# An antibody Fv against a putative mismatch repair protein

The starting design is an antibody Fv whose loops lie across helices, strands and loops of a putative mismatch repair protein, possibly a single domain of it.

Target sequence: MEGYYEIKDKHPDYLLIFRKADFCEMYANDAAIASKVLNIDIRKQTHGHGQTLLMIRFPCNELDNHLTKLIRSGIRVALCE

Starting design: VH: QVQLQESGPGLVKPSETLSLTCTVSGFSISDYALHWVRQAPGKGLEWLGVINYKGTTRYNTPFTSRLTISVDTSKNQFSLKLSSVTAADTAVYYCARLRGDYFDHWGQGTLVTVSS VL: EIVLTQSPDFQSVTPKEKVTITCRASQSVDDYVHWYQQKPDQSPKLLIKHADELESGIPSRFSGSGSGTDFTLTINSLEAEDAATYYCQQGGSYPFTFGQGTKLEIK

Predicted structure:
């Protein structure tokens, strides 16, 4: 989670997708936007240092389709490791 | 409206290959990966593997040498083949749809008995 | 692989009583635990997702709680139709795994 805000500050106009092993995650406002576009359950999750953020999570083998939907909606997306 | 239905032979001889089909409807296969789960009689549930609509698979470690999962997108069909079966492979076999990280729809299951 | 251990394996319960089933994970799975009900000769049916979220159409007598390694399924006023085997499942990492099951019988 430490990397999200650092990357988001540098790229405020991009939705960030993080690859976490076999799952992809999105946080905060990025998660809220993508949840509506992709119809994926949005949840609150507590991360390191006790911080609670909105999050969505999906298997990475679904990424190509989700990315296509986001791009077709006019959303710029960055993939992060 | 979401439907998954397993089909295939109910009896397979030891050392042969178990072959099953899952036919799906009511959703786009590009939106959901398809999973196979089995349950030996009187036992719990065991995850076997997953496939997406592009044919990318992941298998549970004990099955990597014997399991093949495939997809035919023109027929909305997924297939499972398990080679070199023994009595330990006797089980009800389910296909299931994953939403996020939980299974929201399951097929009815099909019993496969491995017996001579 | 993450092992899920349920307790108890079996329980015989009088209607209208409260039932508690536990699921313990061998390592933290955050809240990525889900509960299923399986009646004889039927496929599993989703009850609770993400530890405490009730699936649509499931009676409100079912509830779930927990995070990390310890999870609980509660049935607050058991009905006769709740006789079934209950499974927890973790979605924290592949391979997905299930608890060994808890069979409930109704007196």
């Amino acid at each position: 989670m430490e990397g999200y805000y650092e990357i988001k500050d540098k790229h405020p106009d991009y939705l960030l997708i993080f690859r976490k092993a076999d799952f992809c995650e999105m946080y905060a406002n990025d998660a809220a936007i993508a949840s509506k576009v992709l119809n994926i359950d949005i949840r609150k999750q507590t991360h390191g240092h006790g911080q609670t953020l909105l999050m969505i999570r999906f298997p990475c083998n679904e990424l190509d389709n989700h990315l296509t939907k986001l791009i077709r909606s006019g959303i710029r997306v960055a993939l992060c490791e | 409206q979401v439907q998954l239905q397993e089909s295939g032979p109910g009896l397979v001889k030891p050392s042969e290959t178990l072959s099953l089909t899952c036919t799906v409807s009511g959703f786009s296969i590009s939106d959901y990966a398809l999973h196979w789960v089995r349950q030996a009689p009187g036992k719990g549930l065991e995850w076997l593997g997953v496939i997406n609509y592009k044919g990318t698979t992941r298998y549970n470690t004990p099955f990597t040498s014997r399991l093949t999962i495939s997809v035919d997108t023109s027929k909305n069909q997924f297939s499972l083949k398990l080679s070199s079966v023994t009595a330990a492979d006797t089980a009800v076999y389910y296909c299931a749809r994953l939403r996020g990280d939980y299974f929201d729809h399951w097929g009815q299951g099909t019993l496969v008995t491995v017996s001579s | 692989e993450i092992v899920l251990t349920q307790s108890p394996d079996f329980q015989s319960v009088t209607p209208k009583e409260k039932v508690t089933i536990t699921c313990r994970a061998s390592q933290s799975v955050d809240d990525y635990v889900h509960w299923y009900q399986q009646k004889p000769d039927q496929s599993p049916k989703l009850l609770i997702k993400h530890a405490d979220e009730l699936e649509s159409g499931i009676p409100s007598r079912f509830s779930g709680s927990g995070s990390g390694t310890d999870f609980t399924l509660t049935i607050n006023s058991l009905e006769a139709e709740d006789a079934a085997t209950y499974y927890c499942q973790q979605g924290g990492s592949y391979p997905f795994t299930f608890g060994q099951g808890t069979k409930l019988e109704i007196k």

Residues are numbered sequentially along each chain, without an antibody numbering scheme. However plausible they look, all structures and binding effects here are computed, not measured.

The heavy chain forms salt bridges from Asp31 to target Lys69, Lys54 to target Asp64, Arg58 to target Asp22, Arg99 to target Asp41, and Asp101 to target Arg57. The light chain gathers around target Arg43 and Arg57, while its Tyr94 and Phe96 rest against target Phe23. Each round mutates the baseline, meaning the best design so far.

## The strands bearing target Phe23, Arg43 and Arg57

In round 1, light-chain Y32N is predicted to improve binding. The CDR-L1 tyrosine lies against target Arg43 and Arg57 and hydrogen-bonds to Gln45, whereas asparagine makes a hydrogen bond to Arg43. A compact polar partner may suit this arginine better than a ring does. The mutation joins the baseline.

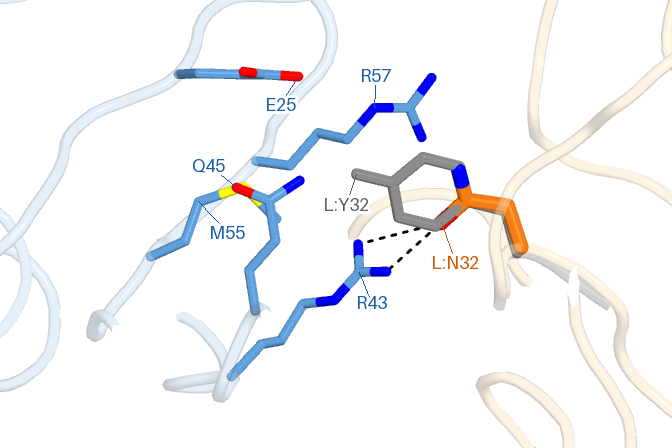
Light-chain Y32N near target Arg43, Gln45 and Arg57, with the old side chain gray, the new one orange and target residues blue. Dashes in these pictures mark polar contacts in a single prediction; a bond that most other predictions lack is treated as absent in the text.

Round 2 brings heavy-chain D101F, and the modelled interaction gets much weaker. In CDR-H3, aspartate both touches target Phe23 and pairs with Arg57. Phenylalanine removes the charge and adds bulk, either of which could be costly, but the variant cannot be placed reliably enough to tell.

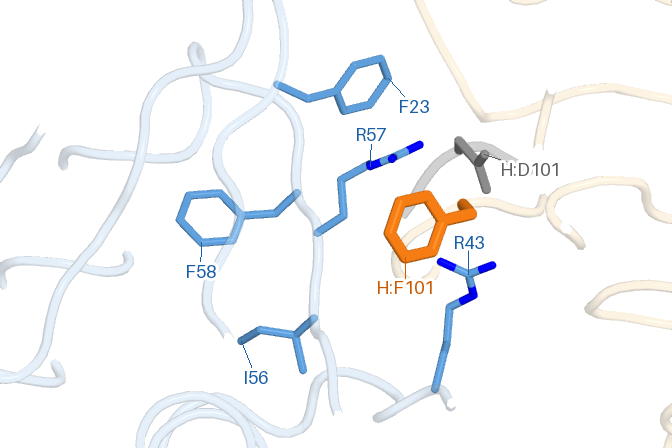
Heavy-chain D101F with target Phe23, Arg43 and Arg57.

With light-chain Y94R and F96M, the round 3 variant is predicted to bind far more weakly. Both original CDR-L3 rings contact target Phe23, and the tyrosine also meets Asp22. No dependable pose emerges for the variant. Lost aromatic packing is a reasonable explanation, though neither mutation can be singled out.

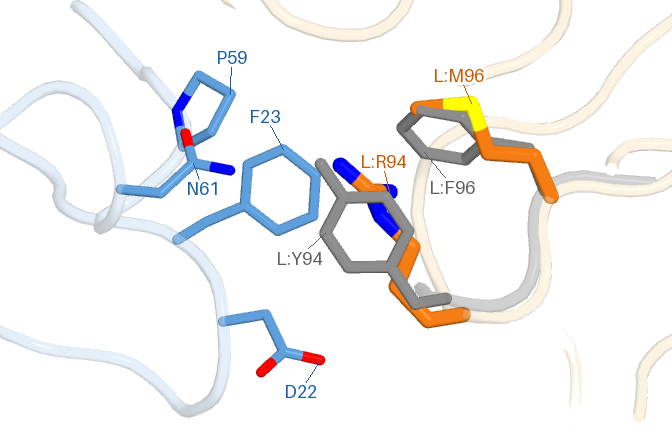
Light-chain Y94R and F96M, overlaid on the baseline pose, beside target Asp22 and Phe23.

## The loops bearing target Asp41 and Asp22

Heavy-chain R99N, in round 4, is predicted to impair binding. The CDR-H3 arginine forms a salt bridge with target Asp41 and a hydrogen bond to the backbone of Asn39. Asparagine instead bonds to the side chain and backbone of Asp41. Elsewhere, the heavy chain gains hydrogen bonds to target Asn39, Glu62 and Lys69 and loses its bond to Asn61. The rearranged network apparently does not repay the lost charge pair.

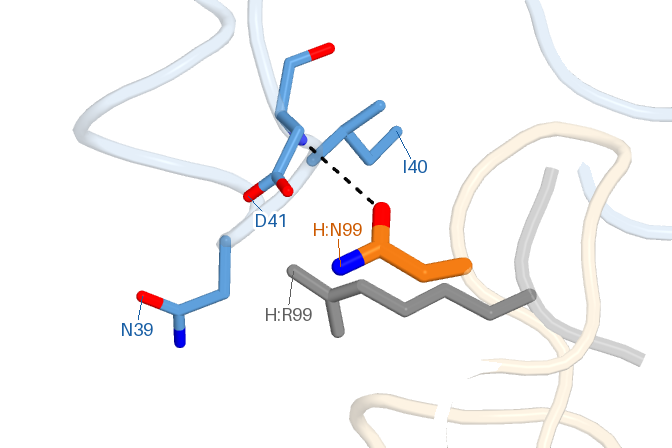
Heavy-chain R99N beside target Asn39, Ile40 and Asp41.

Round 5 tries heavy-chain R99Y, which is predicted to bind much more weakly. Tyrosine lies along target Asn39, Ile40 and Asp41, hydrogen-bonding to the loop's backbone and to the aspartate. These contacts are extensive, but they supply no positive charge, and the rigid ring may also be harder to accommodate.

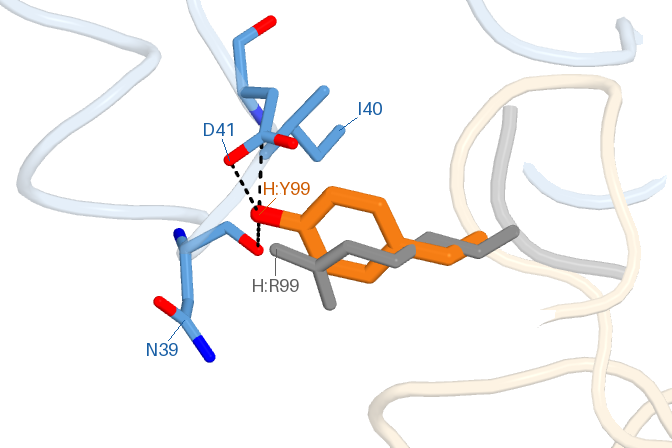
Heavy-chain R99Y at the target loop from Asn39 to Asp41.

In round 6, heavy-chain R58N and light-chain D31L together greatly weaken the modelled interaction. Their respective salt bridges to target Asp22 and Arg43 disappear, leaving the asparagine just brushing Asp22 and the leucine grazing Lys44 and Gln45. Target Arg43 gains a salt bridge to heavy-chain Asp101 and a hydrogen bond to light-chain His50, seemingly without making up the loss. How the cost divides between the mutations is unknown.

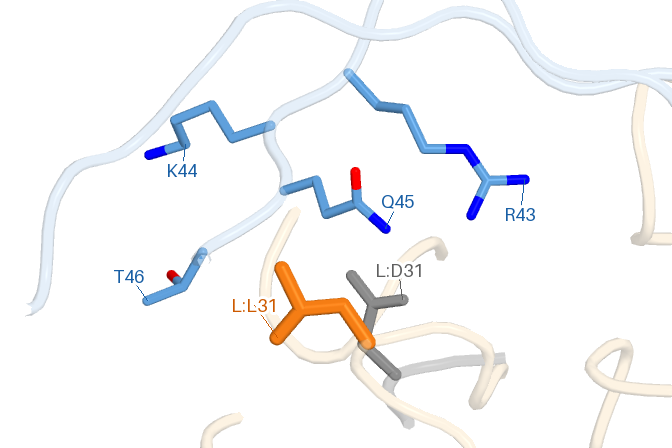
Light-chain D31L near target Arg43, Lys44 and Gln45.

## Target Glu62 and the light chain's second and third loops

Round 7 combines heavy-chain A33T with light-chain G92E, and the design is predicted to bind more tightly. The CDR-H1 alanine hardly reaches target Asn61 and Glu62. Threonine fits against Glu62 and hydrogen-bonds to it through both side chain and backbone. Light-chain Glu92 keeps the backbone bond that glycine makes to target Arg57. The new contacts are threonine's, but an acid near the target's arginines could also help, so the gain belongs to the pair. Both are carried forward.

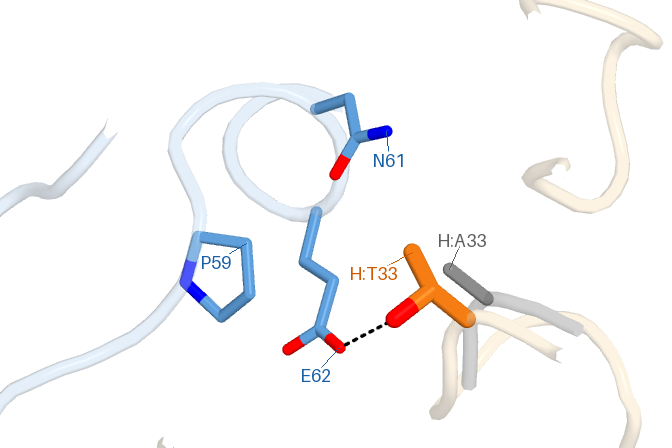
Heavy-chain A33T with target Pro59, Asn61 and Glu62.

With light-chain E53V in round 8, the modelled interaction gets stronger. The CDR-L2 glutamate only skims target Arg43, and valine makes no lasting contact with the target. Light-chain Tyr94 also loses its packing against target Phe23. These contacts do not explain the gain. Valine enters the baseline.

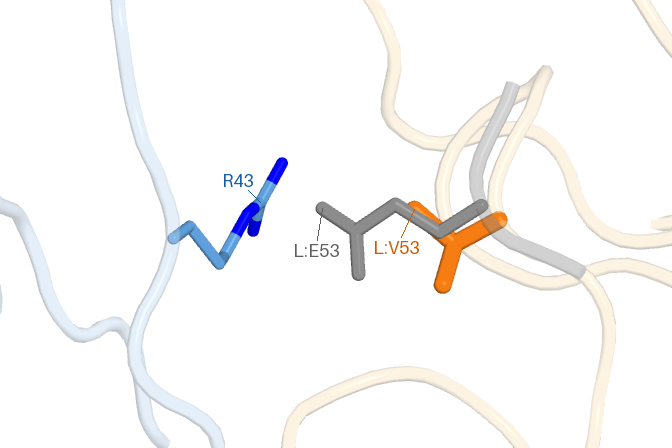
Light-chain E53V and target Arg43.

Light-chain G91R, in round 9, is predicted to impair binding severely. Glycine hydrogen-bonds through its backbone to target Arg57, and the variant's placement is too uncertain to assign contacts. A long, positive side chain probably crowds this close approach or is repelled by the target's arginines.

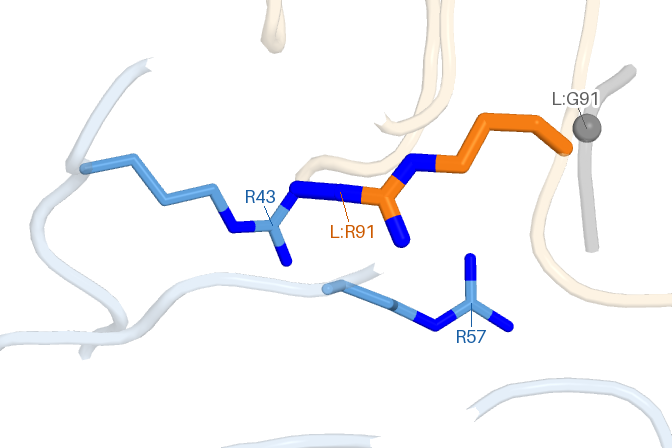
Light-chain G91R beside target Arg43 and Arg57.

## Around target Asp41, Arg43 and Phe23

Round 10 introduces heavy-chain R99T, and the variant is predicted to bind more weakly. Arginine holds target Asn39 by hydrogen bonds and Asp41 by a salt bridge, while threonine keeps no persistent contact. Both reach and charge seem to matter here.

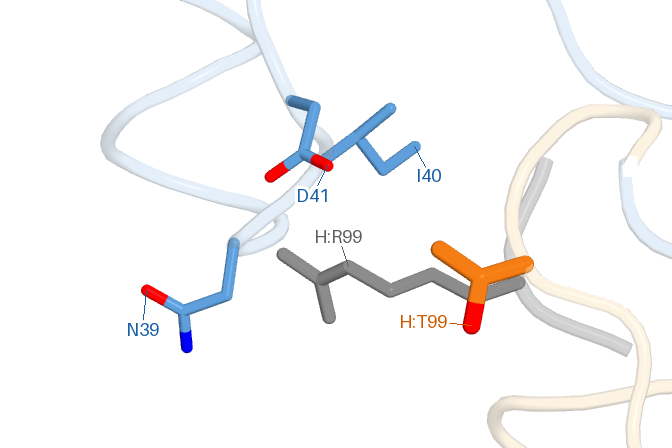
Heavy-chain R99T with target Asn39, Ile40 and Asp41.

In round 11, light-chain N32Q weakens the modelled interaction. Glutamine rests against target Arg57 and gives up the hydrogen bond to Arg43. Meanwhile, target Phe23 regains packing from light-chain Tyr94 and loses it from heavy-chain Asp101. The amide group is the same, so the extra methylene probably moves it out of position.

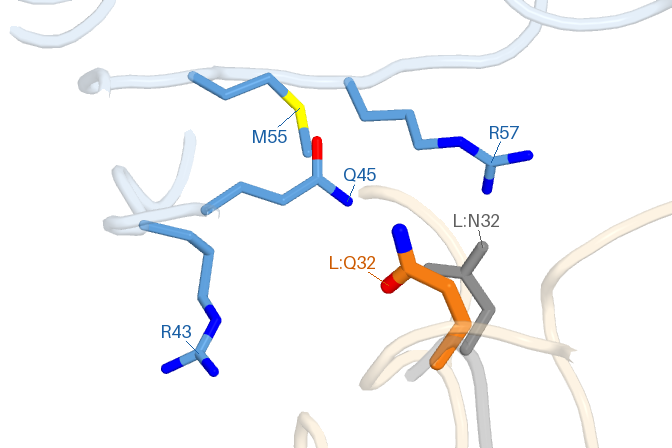
Light-chain N32Q among target Arg43, Gln45, Met55 and Arg57.

Round 12 pairs heavy-chain R99D with light-chain D31I and is predicted to impair binding greatly. The new aspartate puts negative charge beside target Asp41, turning an attraction into a likely repulsion. Isoleucine contacts target Arg43 and Gln45 but cannot keep the salt bridge to Arg43. Light-chain Asn32 now touches target Arg57, and packing at Phe23 shifts as in round 11. Either broken charge pair could contribute.

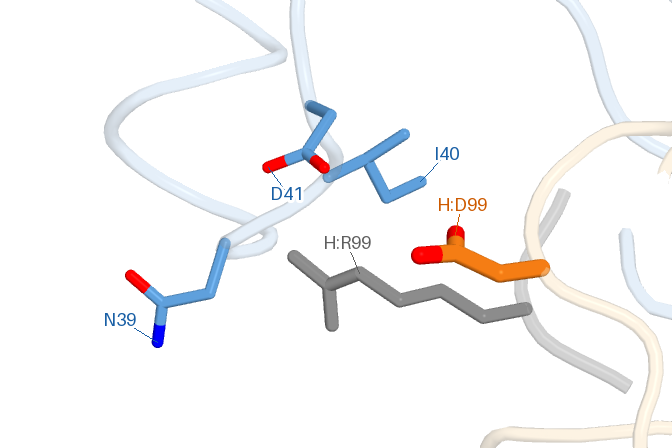
Heavy-chain R99D next to target Asn39, Ile40 and Asp41.

Light-chain S93G, in round 13, leaves predicted binding essentially unchanged. Serine and glycine alike make only glancing contact with target Phe23, suggesting that the hydroxyl contributes little. The baseline keeps serine.

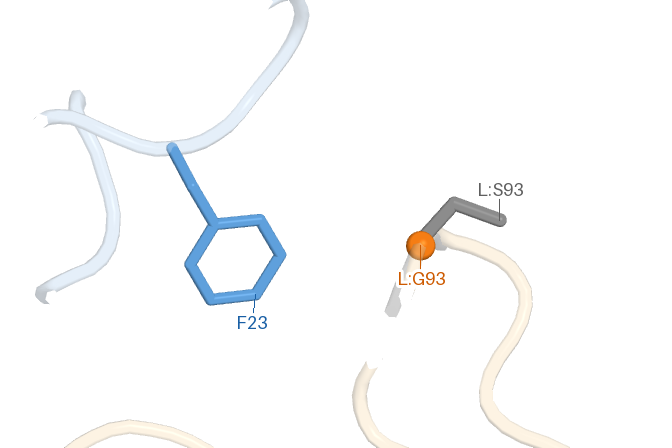
Light-chain S93G near target Phe23.

## The helix bearing target Asn65, and the strand arginines

Round 14 makes heavy-chain D31W and R58Y, giving a design predicted to bind more weakly. Tryptophan spreads over target Asn65, His66 and Lys69, replacing a hydrogen bond to Asn65 and a salt bridge to Lys69. Tyrosine scarcely reaches target Asp22, the arginine's salt-bridge partner. Although light-chain Tyr94 again meets target Phe23, the added packing seems a poor exchange for the combined polar losses.

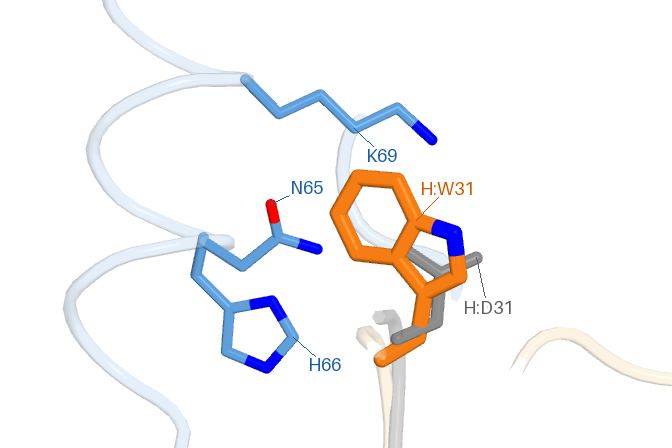
Heavy-chain D31W with target Asn65, His66 and Lys69.

With heavy-chain Y53K and light-chain N32D in round 15, the modelled interaction gets far weaker. Lysine lies against target Asn65, as the CDR-H2 tyrosine does. Aspartate replaces the hydrogen bond to target Arg43 with salt bridges to Arg43 and Arg57. These contacts look favorable and do not account for the result. Losing the ring or stripping water from the new charges might be responsible, but neither mutation is tested alone.

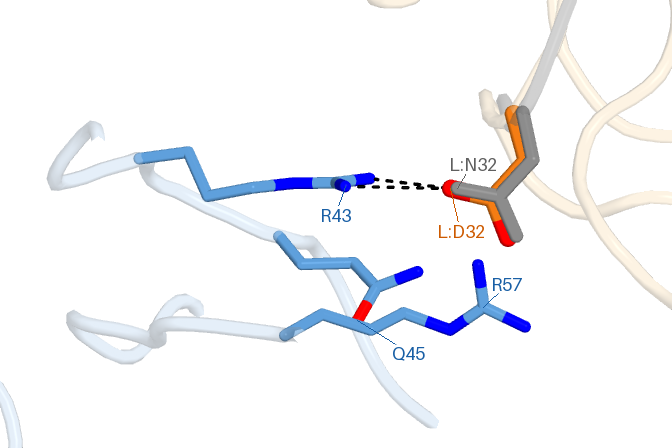
Light-chain N32D with target Arg43, Gln45 and Arg57.

## The interface as a whole

The best design carries heavy-chain A33T and light-chain Y32N, E53V and G92E. It is predicted to bind far more tightly than the start, and its interface is modelled with confidence.

Final design: VH: QVQLQESGPGLVKPSETLSLTCTVSGFSISDYTLHWVRQAPGKGLEWLGVINYKGTTRYNTPFTSRLTISVDTSKNQFSLKLSSVTAADTAVYYCARLRGDYFDHWGQGTLVTVSS VL: EIVLTQSPDFQSVTPKEKVTITCRASQSVDDNVHWYQQKPDQSPKLLIKHADVLESGIPSRFSGSGSGTDFTLTINSLEAEDAATYYCQQGESYPFTFGQGTKLEIK

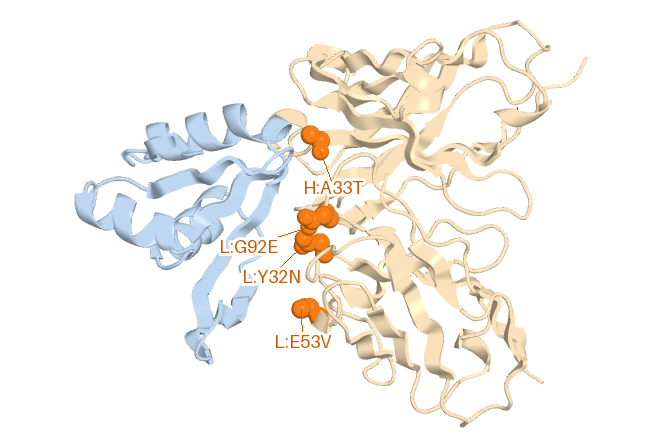
The final complex, with the target pale blue, the binder pale orange and side chains that differ from the start shown as orange spheres.

The predictions favor a binder that meets this target's charges with well-placed partners. The clearest case is heavy-chain Arg99 at target Asp41, where every replacement tried fares worse. Paired mutations also support keeping heavy-chain Arg58 at target Asp22, heavy-chain Asp31 at target Lys69, and light-chain Asp31 at target Arg43.

Around target Phe23, Arg43 and Arg57, the models prefer an acid at heavy-chain 101, a short neutral amide at light-chain 32, glycine at light-chain 91, and aromatic rings at light-chain 94 and 96. They also favor heavy-chain Thr33 at target Glu62 together with light-chain Glu92, and valine at the peripheral light-chain position 53.

They argue against trading salt bridges for hydrophobic bulk, placing like charges together, or assuming that more contacts mean a better design.